# Reading an Antibody Interface: An Fv Against an ArsR/SmtB Regulator

Target, an ArsR/SmtB family metalloregulatory transcription factor from Pseudomonadota: MDMKQMEKNSAQAVTVLKAMANERRLQILCLLLETELSVGQLSQQLDLSQSALSQHLAWLRRDGLVDTRKEAQTVYYSLKSREVKALIAVLHQLYCE

Starting antibody Fv: VH: EVQLVQSGAEVKKPGASVKVSCKASGYTFTNYYIHWVRQAPGQGLEWMGRIHPGTGNINYAQKFQGRVTMTRDTSISTAYMELSRLRSDDTAVYYCARSPFAYWGQGTLVTVSS VL: QSVLTQPPSVSEAPRQRVTISCSGSSSKIASFSIHWYQQLPGKAPKLLIYYDIARPAGVSDRFSGSKSGTSASLAISGLQSEDEADYYCAAEDSKEGFFVFGGGTKLTVL

Here is the predicted structure of the unmutated complex.
Amino acid sequence: MDMKQMEKNSAQAVTVLKAMANERRLQILCLLLETELSVGQLSQQLDLSQSALSQHLAWLRRDGLVDTRKEAQTVYYSLKSREVKALIAVLHQLYCE
Amino acid sequence: EVQLVQSGAEVKKPGASVKVSCKASGYTFTNYYIHWVRQAPGQGLEWMGRIHPGTGNINYAQKFQGRVTMTRDTSISTAYMELSRLRSDDTAVYYCARSPFAYWGQGTLVTVSS
Amino acid sequence: QSVLTQPPSVSEAPRQRVTISCSGSSSKIASFSIHWYQQLPGKAPKLLIYYDIARPAGVSDRFSGSKSGTSASLAISGLQSEDEADYYCAAEDSKEGFFVFGGGTKLTVL
């Protein structure tokens, strides 16, 4: 996506940034950078109740930052777009090493 | 700390199969895709496919569909790649790598000769 | 399957800057994530750049990635003799879960 498209879609970019502007949601996105994880796996990694985690995941899903895949009884989450992946990779570079 | 240790070199005849192993350590094996990449002598890198050890999700490169099988055993943190109906042009070093390809196994030379 | 085209070789003098291009057969490269790898002789590849522009920990800021239109580029500044290697781009289609490598570029430092 070039800068002209970004300028034309500033409302979408702001929506993504607002969804990322929460410590727990950012942690979820960082954990998903290179893989897919179930709600149980995310809950365990973040030491969050599944209800609190589900609220954050619902926000990320609604705003288009994550996708889901269902296999049997389990839902797996992954990062949805290359733009979100690139943003998270840069943030990881700058803050997580 | 993260390590991927592969099985040793193999010599095979055309028509046979080979199964290469990749034992992971230093991280939670079930959380990250394992990719398989090969490199023929003097040639470039060629992606063969990936498996998610936790979910069992698999994607194969179209070129290898029908000849490659990727599996894993989570009890010993080991991924496997099996390539069947080998031909001489399958001679290559076979690598496993953890996403995002920052961690690579040492490579396994598979030689296919008649 | 998409083909990624890289020049077979590039060369440049020490301390200079070189760019290595990576282009697709169509405009589809704009929709893929691009990663770059360095491979020294006899070694496994090493990740230099992922998701178009990000550097993993331990990679010098002399390496930078960019993507524009139908092509991506790896730039190496301040060339050193240890930069002589093969360099590969790879395109990731995250929607379909597939990867493809470019043909590789041999860098010679004169």

Binder residues carry the label HC (heavy chain) or LC (light chain) and are numbered sequentially along each chain. Unlabelled residues belong to the target. All structures and binding effects here were computed, not measured.

The site had two parts. The HC loops met a target loop containing E34, T35, E36 and L37, along with Y76 on a strand. The LC lay along a helix presenting positively charged R82 and K85, nonpolar A86, A89 and V90, and polar Q93. Both chains reached E34.

## Trial 1: HC 33 and LC 54

The replacements were Y to I at HC position 33 and A to F at LC position 54. HC Y33 had rested against T35, and LC A54 against A89 and V90.

The pair was predicted to diminish binding and was dropped. No reliable bound arrangement emerged, so the new contacts were unknown. A phenyl ring may have crowded the helix, or the lost tyrosine may have mattered.

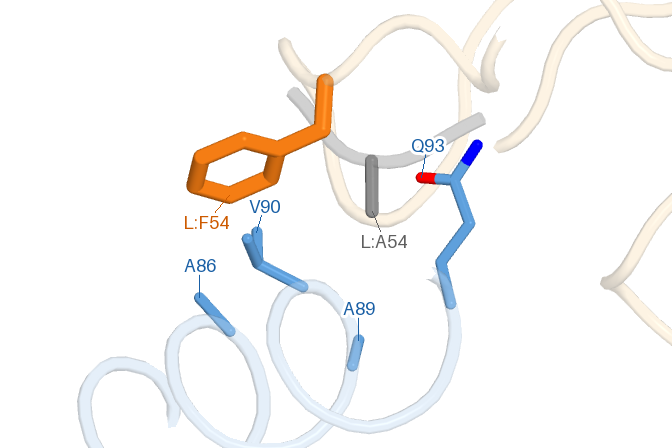
A to F at LC position 54 near target A86, A89, V90 and Q93, with the old side chain gray, the new one orange and target residues blue. Dashes in these pictures mark polar contacts in a single prediction; some don't hold up in repeat predictions, and the text doesn't count them.

## Trial 2: LC 54 and LC 57

In CDR-L2, A became S at position 54, facing A89 and V90, and A became D at position 57, which had grazed E97.

These replacements were expected to reduce affinity and were discarded. Again the complex could not be modelled with confidence. A hydroxyl may suit the nonpolar patch poorly, and aspartate could repel E97, but neither effect was isolated.

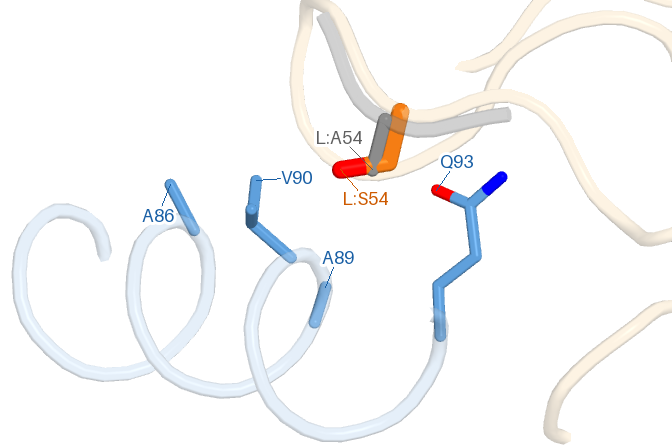
A to S at LC position 54, beside target A86, A89, V90 and Q93.

## Trial 3: LC 51 and LC 55

This trial combined Y to A at LC position 51 with R to Y at LC position 55. LC Y51 had touched L33, E34, K85, A86 and A89 and hydrogen-bonded to E34. The backbone of LC R55 had bonded to Q93.

The result was computed to be unfavorable, leaving the starting design in place. The binding geometry was uncertain. Alanine probably could not span loop and helix as the ring had, though position 55 may also have contributed.

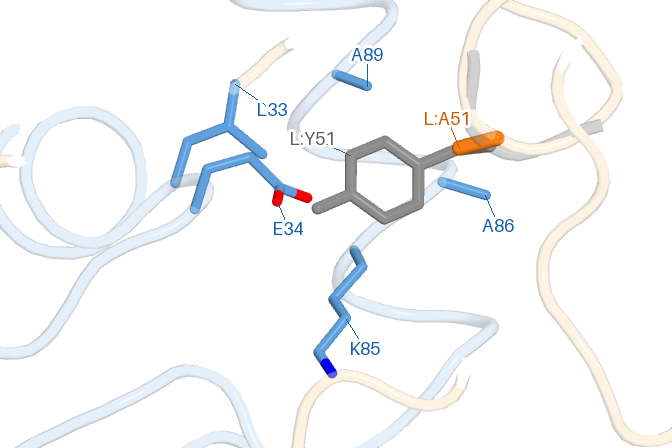
Y to A at LC position 51, with target L33, E34, K85, A86 and A89.

## Trial 4: HC 100 and LC 31

P became S at HC position 100, in CDR-H3, and S became D at LC position 31, in CDR-L1. The proline had leaned on E34, while the serine's backbone had hydrogen-bonded to R82.

Together they were predicted to boost binding, and both were carried forward. HC S100 bonded to E34 through backbone and side chain, offering an amide NH and a hydroxyl that proline lacks. LC D31 only brushed R82. The new bonds were a plausible source of the gain, although negative charge near R82 may have helped.

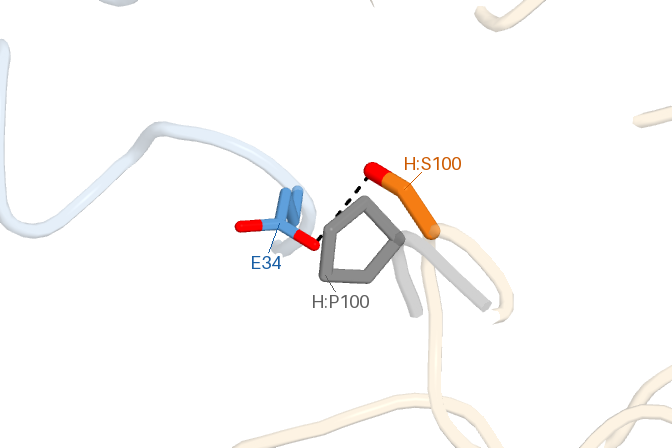
P to S at HC position 100, next to target E34.

## Trial 5: HC 55

The sole replacement was T to S at HC position 55, in CDR-H2. Threonine had hydrogen-bonded to E36 and lain against E36 and Y76.

Serine was expected to enhance affinity and joined the best design so far. It kept the E36 bond and Y76 contact and added a bond to R69, though that bond did not persist in later models. Removing the methyl group probably let the hydroxyl settle more comfortably.

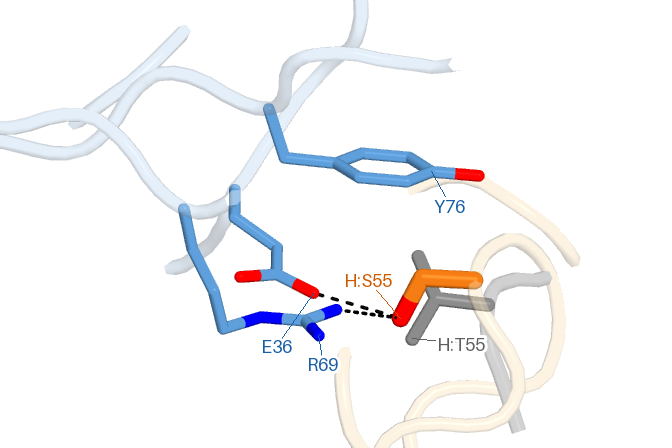
T to S at HC position 55, among target E36, R69 and Y76.

## Trial 6: LC 51

Next came Y to D at LC position 51. The tyrosine had contacted L33, K85, A86 and A89 and bonded to the L33 backbone.

This was predicted to diminish binding sharply and was rejected. No dependable complex was obtained. As with alanine, the likely problem was losing a broad aromatic surface, here perhaps compounded by negative charge near E34.

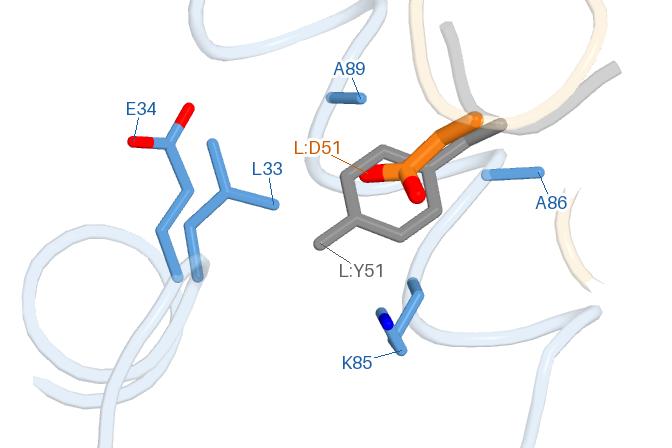
Y to D at LC position 51, facing target L33, E34, K85, A86 and A89.

## Trial 7: HC 101 and LC 32

F became L at HC position 101, which had made no consistent target contact, and F became D at LC position 32, which had skimmed R82.

The combination was computed to be favorable and was kept. Contacts stayed essentially the same and did not explain the gain. Longer-range attraction to R82 or altered loop packing might have been responsible.

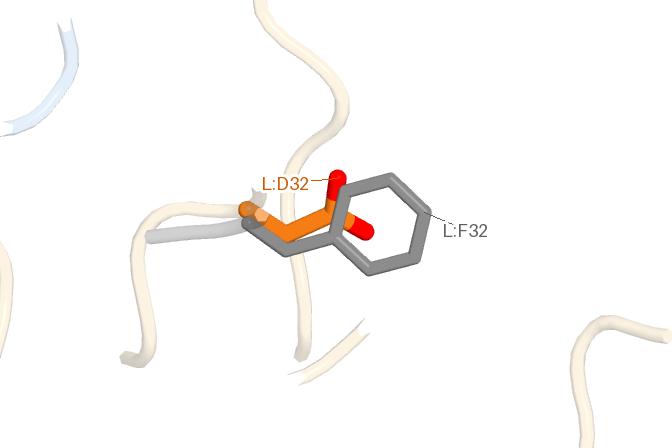
F to D at LC position 32, with no target residue close enough to be drawn.

## Trial 8: HC 54 and LC 30

The replacements were G to S at HC position 54, marginally in contact with Y76, and A to G at LC position 30, whose backbone had bonded to R82.

Predicted binding was about the same, and neither was adopted. HC S54 bonded to Q41 without evident net benefit. LC G30 retained the R82 bond, which needed no side chain.

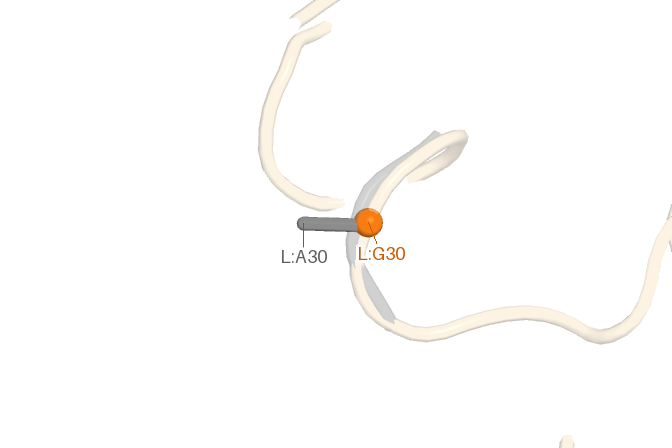
A to G at LC position 30, with no target residue near enough to show.

## Trial 9: LC 50

Y became M at LC position 50, a framework residue that had rested against A89.

Expected affinity hardly changed, so tyrosine stayed. Methionine lay against E34 instead, perhaps exchanging one modest contact for another.

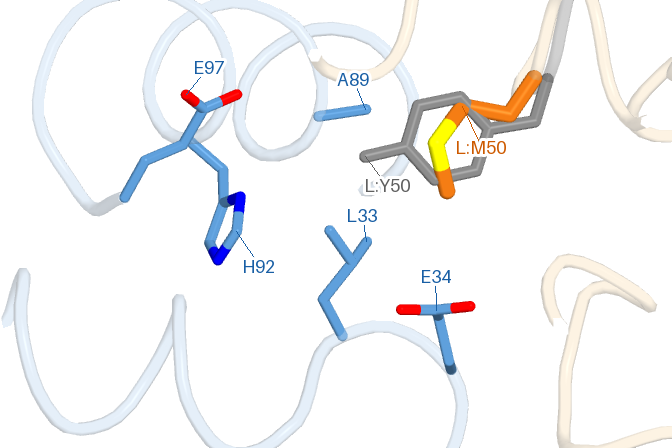
Y to M at LC position 50, with target L33, E34, A89, H92 and E97.

## Trial 10: HC 102 and LC 34

This trial paired A to G at HC position 102 with I to F at LC position 34. Neither original residue had touched the target consistently.

The pair was predicted to boost binding and entered the best design so far. The new residues also made no lasting target contact, leaving the gain unexplained. They may have adjusted how the binding loops were supported.

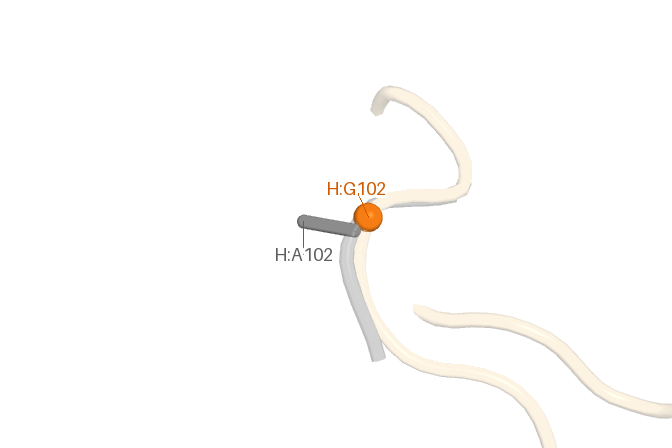
A to G at HC position 102, with no target residue within drawing range.

## Trial 11: HC 55 and LC 50

S became Y at HC position 55, and Y became W at LC position 50. The serine had bonded to E36 and touched Y76, while the tyrosine had met E34 and A89.

Computed to be strongly unfavorable, both were discarded. HC Y55 kept the E36 bond and pressed against R69, LC W50 reached L33, and HC R98 gained a salt bridge to E34. However, HC Y33 left T35, HC N57 left R69, and HC S100 lost its backbone bond to E34. The added bulk probably displaced established contacts.

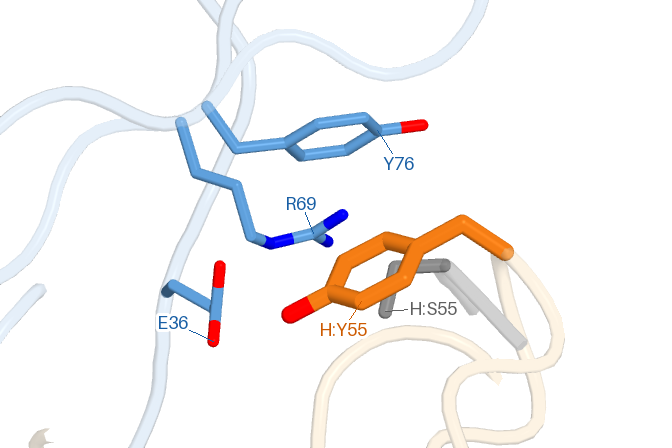
S to Y at HC position 55, alongside target E36, R69 and Y76.

## Trial 12: HC 53 and LC 33

P became G at HC position 53, which had no regular target partner, and S became N at LC position 33, which had lightly touched R82 and K85.

The computed effect was roughly neutral, and neither was retained. LC N33 lay against R82 and bonded to its backbone, while the LC S94 backbone bonded to K85. Extra flexibility from glycine may have offset these gains.

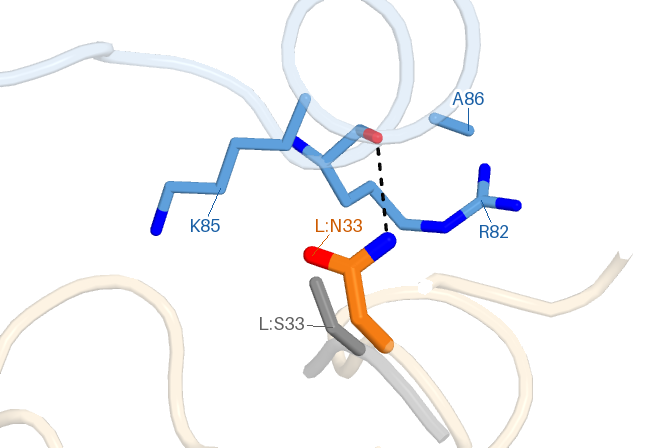
S to N at LC position 33, near target R82, K85 and A86.

## Trial 13: LC 50 and LC 54

The LC received Y to L at position 50, formerly against E34 and A89, and A to Y at position 54, formerly against A89 and V90.

These were expected to reduce affinity greatly and were dropped. LC L50 scarcely reached its partners. LC Y54 kept the helix contacts and bonded to Q93, but LC I53 lost V90 and LC R55 lost its backbone bond to Q93. Alanine may fit this close, nonpolar approach best, although every alternative came with another replacement.

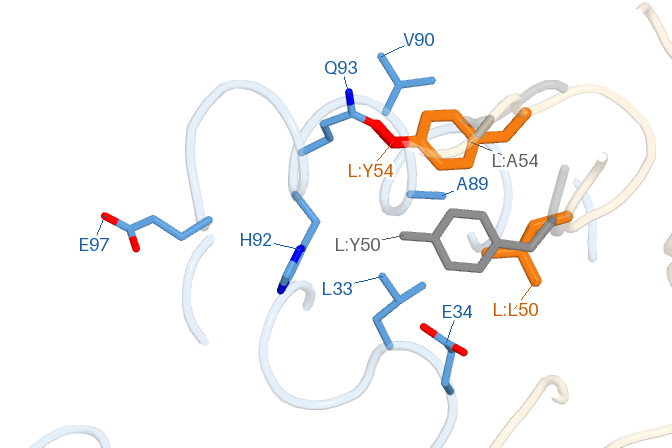
A to Y at LC position 54 and Y to L at LC position 50, with target L33, E34, A89, V90 and Q93 among the residues shown.

## Trial 14: HC 52 and HC 100

H became F at HC position 52, and S became G at HC position 100. Histidine had touched E36 and bonded to T35 and the E36 backbone, while serine had bonded to E34.

A large loss of binding was predicted, and the pair was rejected. HC F52 touched E36 and Y76 without hydrogen bonding, and HC G100 only grazed E34. HC Y33 shifted from T35 to E36, and HC S55 from E36 and Y76 to E71. Removing both polar side chains likely loosened the hold on the loop.

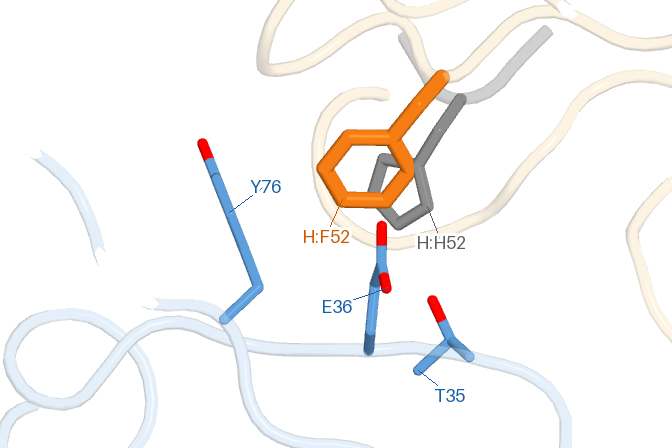
H to F at HC position 52, beside target T35, E36 and Y76.

## Trial 15: HC 52 and HC 101

H became N at HC position 52, the partner of T35 and E36. L reverted to F at HC position 101, which had lacked stable target contact.

This was computed to be highly unfavorable and was not kept. HC N52 bonded only to E36, HC S55 lost its E36 bond, and HC S100 lost its side-chain bond to E34. New bonds from LC Y51 to L33 and LC S94 to K85 apparently did not compensate. Asparagine, like phenylalanine, seemed unable to reproduce histidine's bonding geometry, though the reversion may also have hurt.

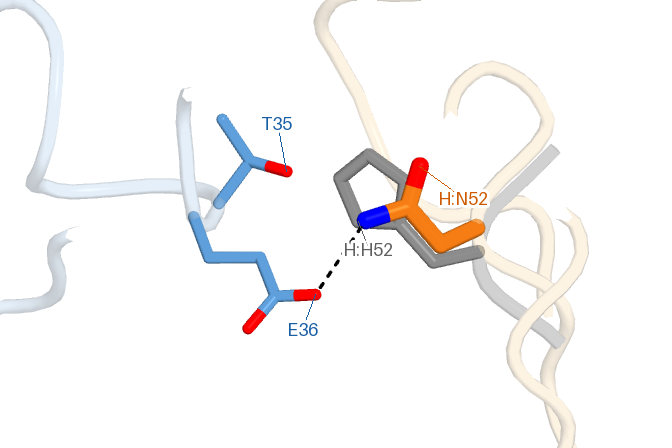
H to N at HC position 52, next to target T35 and E36.

## The resulting design

The best design overall came from trial 10: VH: EVQLVQSGAEVKKPGASVKVSCKASGYTFTNYYIHWVRQAPGQGLEWMGRIHPGSGNINYAQKFQGRVTMTRDTSISTAYMELSRLRSDDTAVYYCARSSLGYWGQGTLVTVSS VL: QSVLTQPPSVSEAPRQRVTISCSGSSSKIADDSFHWYQQLPGKAPKLLIYYDIARPAGVSDRFSGSKSGTSASLAISGLQSEDEADYYCAAEDSKEGFFVFGGGTKLTVL

It carried HC S55, S100, L101 and G102, and LC D31, D32 and F34. It was predicted to bind far better than the starting design, with a confidently modelled interface that included a salt bridge between LC D52 and R82.

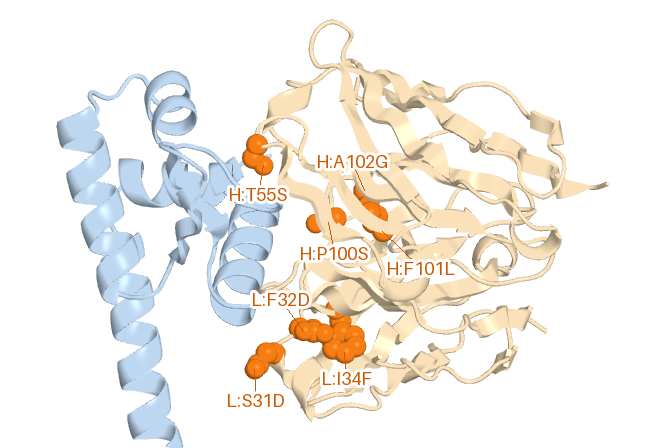
The whole final complex, with the target pale blue, the binder pale orange and side chains that differ from the start as orange spheres.

## What this target wants

At the E34 to E36 loop, the predictions favor precisely placed hydrogen bonds: histidine at HC 52 and small serines at HC 55 and 100, supported by HC N31, Y33 and S99. Along the helix, they favor tyrosine at LC 51 bridging to the loop, nonpolar LC I53 and A54 against A86, A89 and V90, and the backbone bond from LC R55 to Q93. Acidic residues near R82 appeared compatible, and positions behind the interface were worth varying, though those gains came only in pairs.

The predictions argue most clearly against trading LC Y51 for a small or acidic residue. Paired replacements also caution against removing HC H52 or adding large rings at HC 55 or LC 54. New contacts brought no predicted benefit when they came at the expense of this central network.